Biochemist: What is the target, and where does the antibody sit?

Structural biologist: It is a DUF6504 domain-containing protein from Alicyclobacillus. The antibody Fv is modelled against a patch of strands and adjoining loops. All structures and binding effects here are computed, not measured.

Biochemist: The target sequence is: MSRLVRRPLAVLRWKDDLPLSFVYEGQRHQVRWILDEWWEMGEWWRAGRDRRMVRVWTDVGACMDLECEEGVWRVYRIWD

The starting Fv is: VH: QVQLVQSGAEVKKPGASVKVSCKAFGYTFLDYLIHWVRQAPGQGLEWVGWIMIIGGATNYAQKFQGRVTMTRDTSISTAYMELSRLRSDDTAVYYCARSSLNGGYLDIWGQGTMVTVSS VL: DIQMTQSPSSVSASVGDRVTIACRASESIDNYLNWYQQRPGKAPQLLIYAASTLQSGVPSRFSGSGSGTDFTLTINSLQPEDFATYYCQQSLTNDLTFGGGTKLEIK

Here is the predicted structure of the unmutated complex.
């Protein structure tokens, strides 16, 4: 199951231009595994905006999709 | 106009506490971090911590852990830093400054608040 | 903790000179390095972010370079308003650390 949340995060540390650790809803998350990486294209009839997507597993047991759009990272989806 | 406006100078005795305010104008307060940075007379800049305005999560420098509390009141777009158990070496100008939620550089700074701790 | 070391601690120069200021990080910080100018009695102001990108409104005589551990700020053709203290700051981590500062004085 997953929930789209599209909510902000504060980055605590970067690695390879990815959030290695961050704060989401008051909880600190340390990325343990990068499970997948992909791009999502914007809509073709508008000037499309590609989003960089990363699926992570964190030290508190969370599985999340992170999105980067126009240089800004957010938590896009939570898997539970 | 985007700006941060801080409360006025404070004179305190050792052992007291001080609470400095930082009011934001001209931007969406919830979308940013507010950092606090201090500067002792004739010295360099020292990071104290930040508060994530949305949600109120904080991150403090280890040196200040246990003595500093950062809060905010979103209804008046104001961030606060309270420093307790003051000592003479806490005498400094205290600045607030903002960064994006992802962190990074400090693009807007308050004018600074002088806090003097003397017996 | 990431330590930031600036050199020199002060430099004397004349209007029109070219000045360089060095900043070194204790570990690689990629390009997560920012520069600030602080005029006497004033708050710091952002000059450069991401090692080399000028903040809006900053004169083109300022430039930054470097990556990894070694960074420089260059001021071409110094102006009277450039006599100030300059700080570098890392943002690889969001527990920010600043260099000790470099005071630029008129000769």
């Amino acid at each position: 199951m997953s929930r789209l949340v599209r909510r902000p995060l504060a980055v605590l540390r970067w690695k390879d231009d990815l959030p290695l650790s961050f704060v989401y809803e008051g909880q600190r998350h340390q990325v343990r595994w990068i499970l997948d990486e992909w791009w999502e294209m914007g809509e073709w009839w508008r000037a499309g905006r590609d989003r960089r997507m990363v699926r992570v597993w964190t030290d508190v047991g969370a599985c999340m999709d992170l999105e980067c759009e126009e240089g800004v990272w957010r938590v896009y989806r939570i898997w539970d | 106009q985007v700006q941060l406006v801080q409360s006025g100078a404070e004179v305190k005795k050792p052992g007291a506490s001080v609470k400095v305010s930082c009011k934001a104008f001209g931007y969406t307060f919830l979308d940013y971090l507010i950092h606090w940075v201090r500067q002792a007379p004739g010295q360099g800049l020292e990071w104290v911590g930040w508060i994530m305005i949305i949600g109120g999560a904080t991150n403090y420098a280890q040196k200040f852990q246990g003595r500093v509390t950062m809060t905010r009141d979103t209804s008046i777009s104001t961030a606060y830093m309270e420093l307790s158990r003051l000592r003479s070496d806490d005498t400094a100008v205290y600045y607030c400054a903002r960064s994006s939620l992802n962190g990074g550089y400090l693009d807007i700074w308050g004018q600074g608040t002088m806090v003097t701790v003397s017996s | 903790d990431i330590q930031m070391t600036q050199s020199p601690s002060s430099v004397s120069a004349s209007v029109g000179d070219r000045v360089t200021i060095a900043c070194r990080a204790s570990e690689s910080i990629d390009n997560y390095l920012n520069w600030y100018q602080q005029r006497p009695g004033k708050a710091p102001q952002l000059l450069i972010y991401a090692a080399s990108t000028l903040q809006s409104g900053v004169p083109s005589r300022f430039s930054g370079s470097g990556s990894g551990t070694d960074f420089t700020l260059t001021i071409n053709s110094l102006q009277p308003e450039d006599f100030a203290t300059y700080y570098c700051q890392q943002s690889l981590t969001n527990d920010l650390t600043f260099g000790g500062g470099t005071k630029l004085e008129i000769k």

Structural biologist: Numbering is sequential along each chain. H: and L: mark the antibody's heavy and light chains; target residues have no prefix. Each step builds on the reference, the best design so far, and is compared with it.

Biochemist: Take L:p.Leu92Gly. The leucine rests against Trp14, and their backbones share a hydrogen bond.

Structural biologist: A large predicted loss, with no reliable placement of the antibody. Glycine probably gives up the packing and loosens the loop.

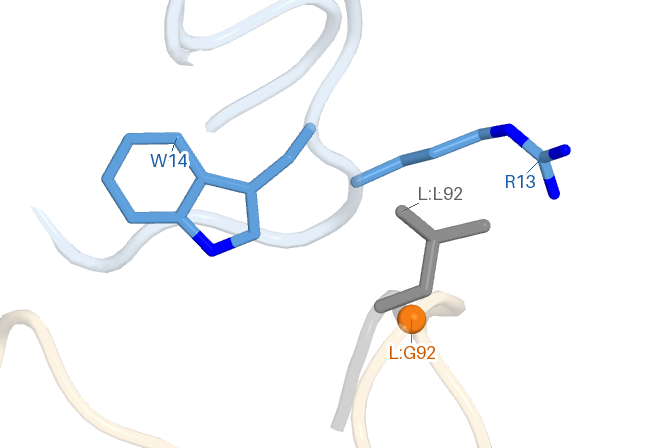
L:p.Leu92Gly overlaid on the reference pose near Arg13 and Trp14, with the old side chain gray, the new orange and target residues blue. Each close-up shows one of several predicted models, with close polar atoms joined by dashes; the text follows the consensus of the predictions, so the two can differ.

Biochemist: What about H:p.Met52Tyr? The methionine lies across Pro8, Leu9 and Ala10.

Structural biologist: It is predicted to diminish binding sharply. No trustworthy complex emerges; perhaps a rigid ring cannot follow this surface as flexible methionine does.

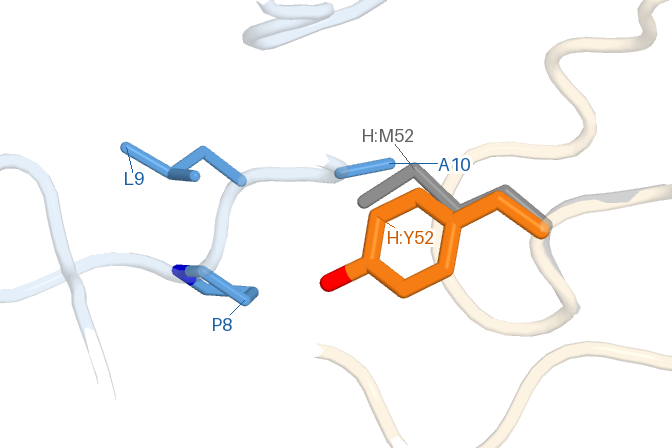
H:p.Met52Tyr overlaid near Pro8, Leu9 and Ala10.

Biochemist: And H:p.Leu33Val + H:p.Leu101His + H:p.Asn102Leu? H:Leu33 grazes Ala10, and H:Leu101 contacts Pro8. H:Asn102 hydrogen-bonds to the Leu9 and Trp73 backbones and nestles among Val11, Trp14 and Trp73.

Structural biologist: Together they are predicted to be strongly deleterious, leaving the pose uncertain. Losing asparagine's hydrogen bonds may contribute, but this step cannot separate the changes.

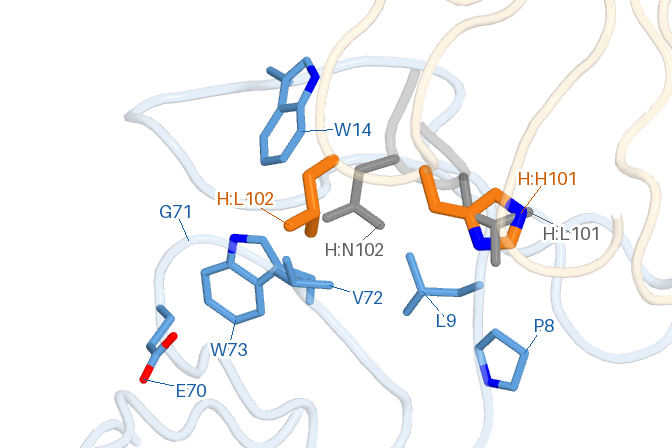
H:p.Leu101His + H:p.Asn102Leu overlaid near Pro8, Leu9, Trp14 and Trp73.

Biochemist: What does H:p.Leu33Val do alone, beside Ala10?

Structural biologist: It also gives a large predicted loss and no dependable pose, so it could account for the previous result. The faint Ala10 contact does not explain so much; leucine may support neighbouring antibody loops.

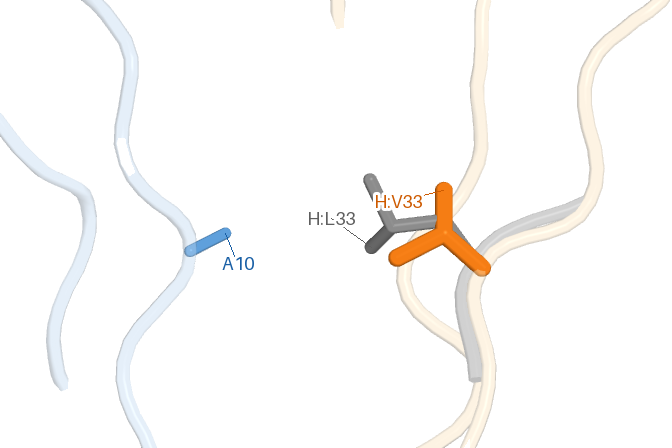
H:p.Leu33Val overlaid near Ala10.

Biochemist: Back at the leucine against Trp14, how does L:p.Leu92Tyr fare?

Structural biologist: Predicted binding falls steeply, and the antibody's position is unresolved. The ring may be too bulky for the space leucine fills.

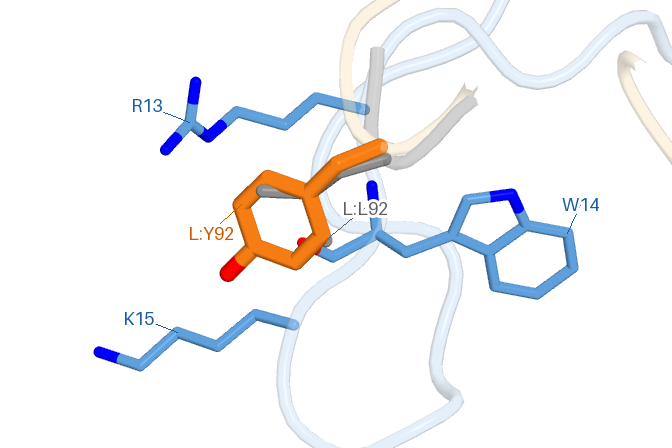
L:p.Leu92Tyr overlaid near Arg13, Trp14 and Lys15.

Biochemist: Consider L:p.Leu92Ile + L:p.Thr93His + L:p.Asn94Phe. The leucine meets Trp14 and the threonine Arg13, while the asparagine leans on Leu12 and hydrogen-bonds to the Val11 and Leu12 backbones.

Structural biologist: The set is predicted to be neutral and is not kept. Most contacts persist, with phenylalanine packing against Val11 instead of bonding to it. The heavy chain gains contacts with Leu9, Val11 and Arg28, but L:Glu27 loses its salt bridge to Arg13, so the effects may cancel.

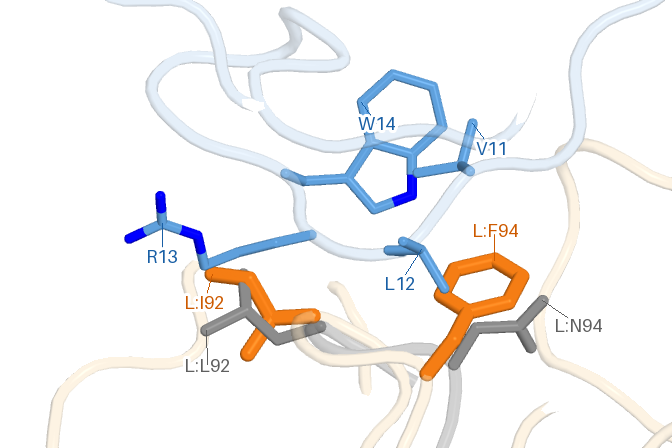
L:p.Leu92Ile + L:p.Asn94Phe beside Val11, Leu12, Arg13 and Trp14.

Biochemist: Next is H:p.Met52Phe + H:p.Ser100Gly + H:p.Asn102Gln. The methionine covers Pro8 through Ala10, the serine has no steady target partner, and the asparagine bonds to Leu9 and Trp73.

Structural biologist: A predicted loss. Glutamine keeps asparagine's contacts and adds a backbone hydrogen bond to Trp14. However, phenylalanine sits on Ala10 and Val23, and both it and H:Ile54 miss Pro8. That shift, or glycine's flexibility, could be the cost.

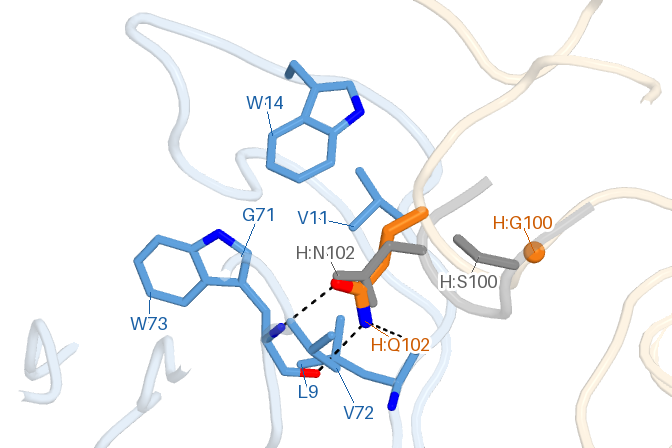
H:p.Ser100Gly + H:p.Asn102Gln with Leu9, Val11, Trp14 and Trp73.

Biochemist: What if L:p.Leu92Asp replaces the leucine on Trp14?

Structural biologist: That is predicted to be severely deleterious, with no convincing pose. A carboxylate is probably costly to bury against the indole ring.

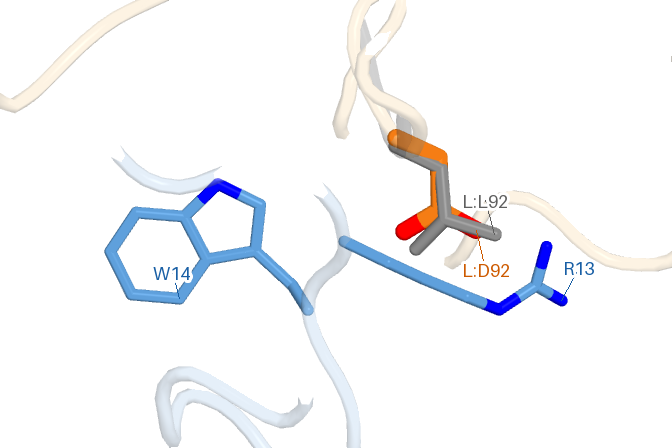
L:p.Leu92Asp overlaid near Arg13 and Trp14.

Biochemist: And L:p.Glu27Val, at the salt bridge with Arg13?

Structural biologist: The predicted loss is large and the complex ill defined. Valine cannot pair with arginine, although the neutral combination also loses this bridge, so charge may be only part of the reason.

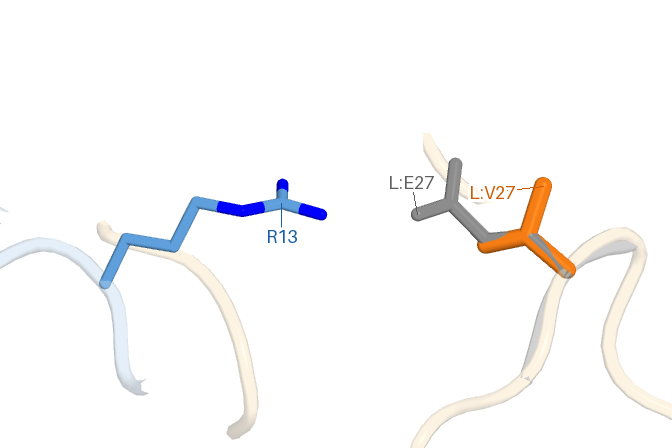
L:p.Glu27Val overlaid near Arg13.

Biochemist: How about L:p.Leu92Tyr + L:p.Asn94Trp, where the old residues meet Trp14, Val11 and Leu12?

Structural biologist: The pair is predicted to diminish binding greatly, without a reliable pose. Tyrosine alone does that too, so tryptophan's effect is unknown.

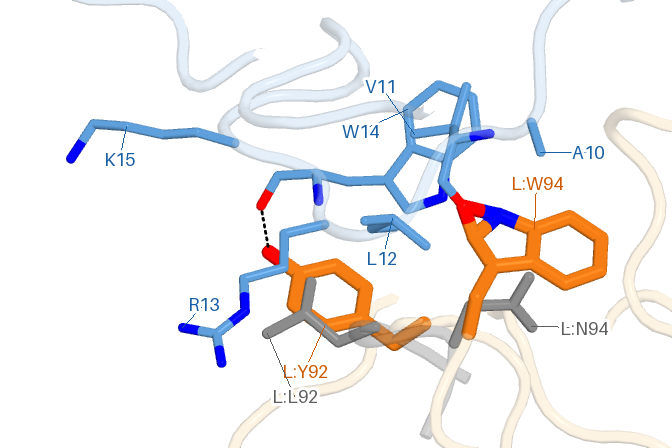
L:p.Leu92Tyr + L:p.Asn94Trp with the stretch from Ala10 to Lys15.

Biochemist: What of H:p.Leu33Thr, at the leucine brushing Ala10?

Structural biologist: It is predicted to be deleterious, though less so than valine. Threonine makes no lasting target contact. Despite some new light-chain contacts, H:Asn59 loses its hydrogen bond to Arg28, L:Leu92 stops packing against Trp14, and L:Asp30 nears the like-charged Asp16. That suggests an indirect effect on how the antibody sits.

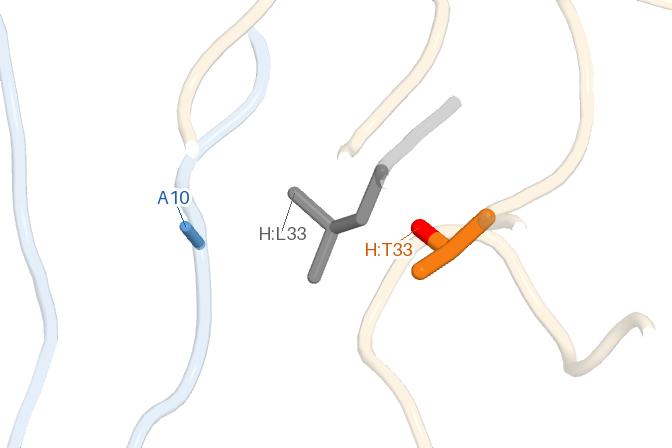
H:p.Leu33Thr with Ala10.

Biochemist: And L:p.Thr93Gln? The threonine rests against Arg13.

Structural biologist: A predicted gain, and this becomes the reference. Glutamine keeps the packing and adds a hydrogen bond to Arg13, probably helped by its longer reach.

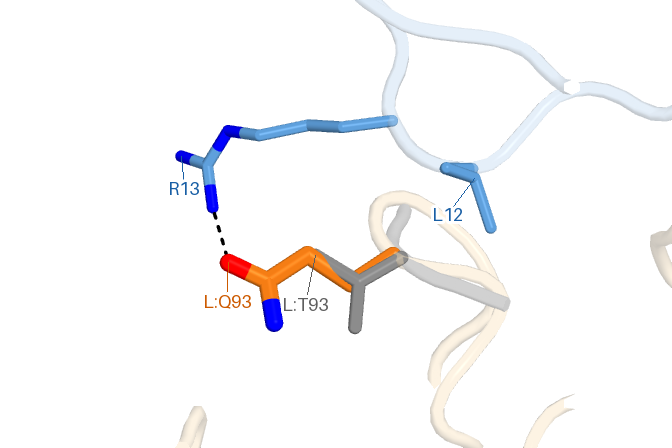
L:p.Thr93Gln beside Leu12 and Arg13.

Biochemist: Now H:p.Ile54Val + L:p.Tyr32His + L:p.Asn94Ser. The isoleucine touches Pro8, the tyrosine touches Trp14 and hydrogen-bonds to Asp17, and the asparagine engages Val11 and Leu12.

Structural biologist: The set is predicted to boost binding, and all three carry forward. Valine retains Pro8, histidine Trp14 and serine Leu12, while the hydrogen bonds to Asp17 and Val11 disappear. Smaller side chains may fit more easily, but the contacts do not explain the gain.

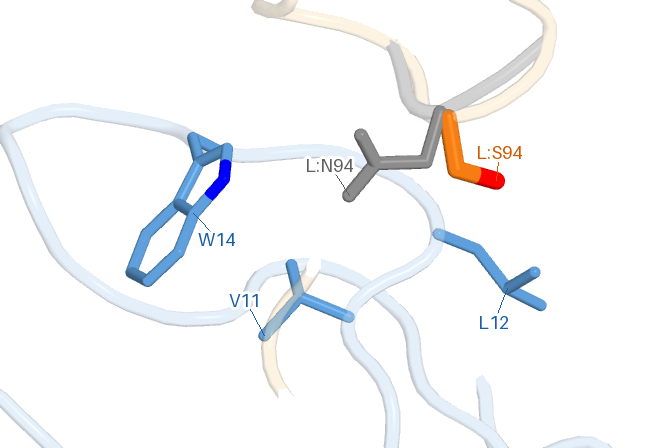
L:p.Asn94Ser with Val11, Leu12 and Trp14.

Biochemist: What about H:p.Leu101Ile + H:p.Asn102Arg + L:p.Asp30Asn? The leucine now skims Pro8 through Val11, the asparagine still bonds to Leu9 and Trp73, and the aspartate grazes Asp16.

Structural biologist: A large predicted loss, with no settled pose. Arginine may be hard to accommodate among Val11, Trp14 and Trp73, though no change is isolated.

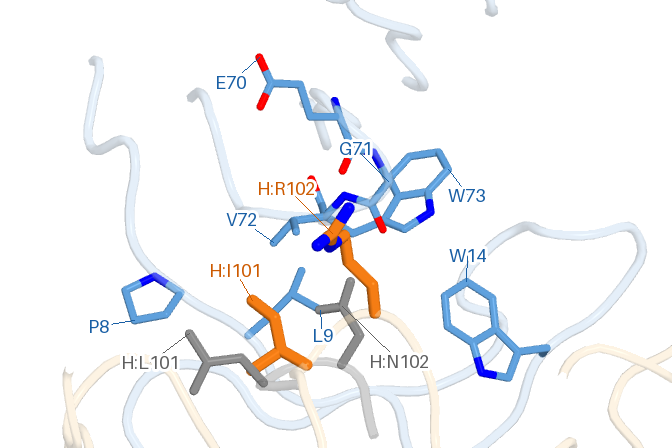
H:p.Leu101Ile + H:p.Asn102Arg overlaid near Pro8, Leu9, Trp14 and Trp73.

Biochemist: And H:p.Leu101Trp + L:p.Ser91Met + L:p.Ser94Lys? That leucine skims Pro8 through Val11, L:Ser91 just reaches Trp14, and L:Ser94 pairs with Leu12.

Structural biologist: They are predicted to be strongly deleterious, and the arrangement is uncertain. All three side chains grow, so crowding is plausible.

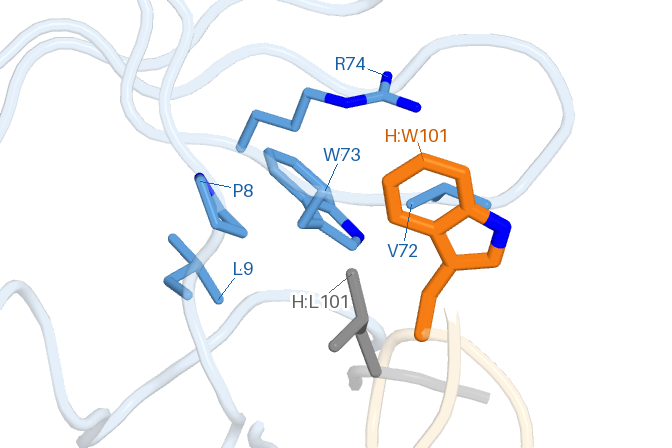
H:p.Leu101Trp overlaid near Pro8, Leu9, Val72 and Trp73.

Biochemist: Consider H:p.Asn102Met + L:p.His32Arg. The asparagine bonds to the Leu9 and Trp73 backbones, and the histidine lies against Trp14.

Structural biologist: This pair is predicted to be beneficial and joins the reference. Methionine gives up those bonds but packs against Val72 as well as Val11, Trp14 and Trp73, and its backbone bonds to Trp14. Arginine keeps Trp14 and forms a salt bridge with Asp17. H:Leu101 settles along Leu9 through Val11, while H:Trp50 leaves Ala10. Nonpolar packing and charge pairing may both contribute.

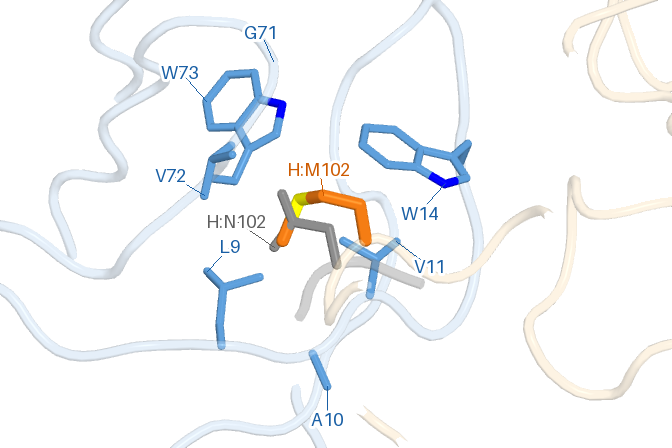
H:p.Asn102Met among Val11, Trp14, Val72 and Trp73.

Biochemist: How does H:p.Ala57Val + L:p.Leu92Ile fare? The alanine lightly touches Val23 and Gly26, and the leucine sits on Trp14.

Structural biologist: It is predicted to diminish binding, so the reference stands. Valine packs against Val23 and Gly26, and isoleucine retains Trp14, but H:Met52 loses Pro8 and Leu9, and L:Asp30 approaches Asp16. Either change might tilt the antibody.

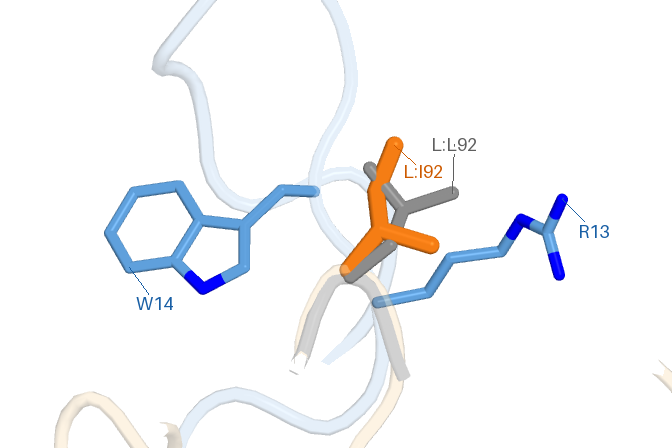
L:p.Leu92Ile beside Arg13 and Trp14.

Biochemist: Which design comes out best overall?

Structural biologist: The one carrying H:p.Ile54Val + H:p.Asn102Met + L:p.Tyr32Arg + L:p.Thr93Gln + L:p.Asn94Ser, a large predicted gain over the start with a confidently modelled interface. Its sequence is: VH: QVQLVQSGAEVKKPGASVKVSCKAFGYTFLDYLIHWVRQAPGQGLEWVGWIMIVGGATNYAQKFQGRVTMTRDTSISTAYMELSRLRSDDTAVYYCARSSLMGGYLDIWGQGTMVTVSS VL: DIQMTQSPSSVSASVGDRVTIACRASESIDNRLNWYQQRPGKAPQLLIYAASTLQSGVPSRFSGSGSGTDFTLTINSLQPEDFATYYCQQSLQSDLTFGGGTKLEIK

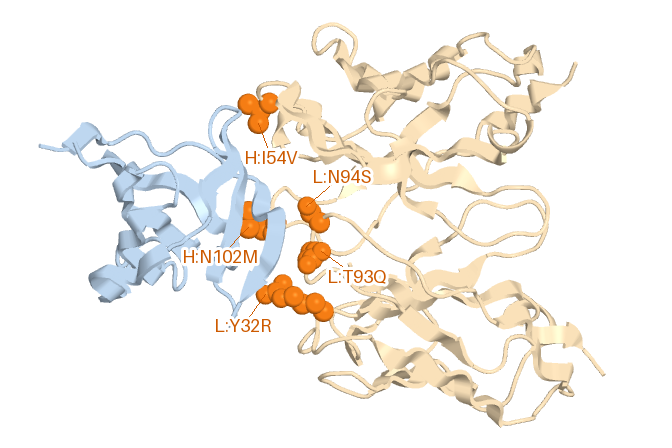
The whole final complex, with the target pale blue, the antibody pale orange and side chains that differ from the start as orange spheres.

Biochemist: So what does this target want from a binder?

Structural biologist: The predictions favor backbone hydrogen bonds along its strand, from H:Leu101 to Val11, L:Ser94 to Leu12 and L:Leu92 to Trp14. Nonpolar side chains surround these: flexible H:Met52 over Pro8 through Ala10, H:Trp50 on Leu12, and H:Met102 among Val11, Trp14, Val72 and Trp73. The target's charges get polar partners: L:Glu27 and L:Gln93 for Arg13, L:Arg32 for Asp17, and H:Asn59 for Arg28. Of the retained changes, only the glutamine shows a predicted gain in isolation.

They also favor keeping H:Leu33 and L:Glu27, and avoiding glycine, tyrosine or aspartate in place of L:Leu92. Aromatic replacements for H:Met52 look unfavorable too, most clearly tyrosine, since phenylalanine appears only in combination.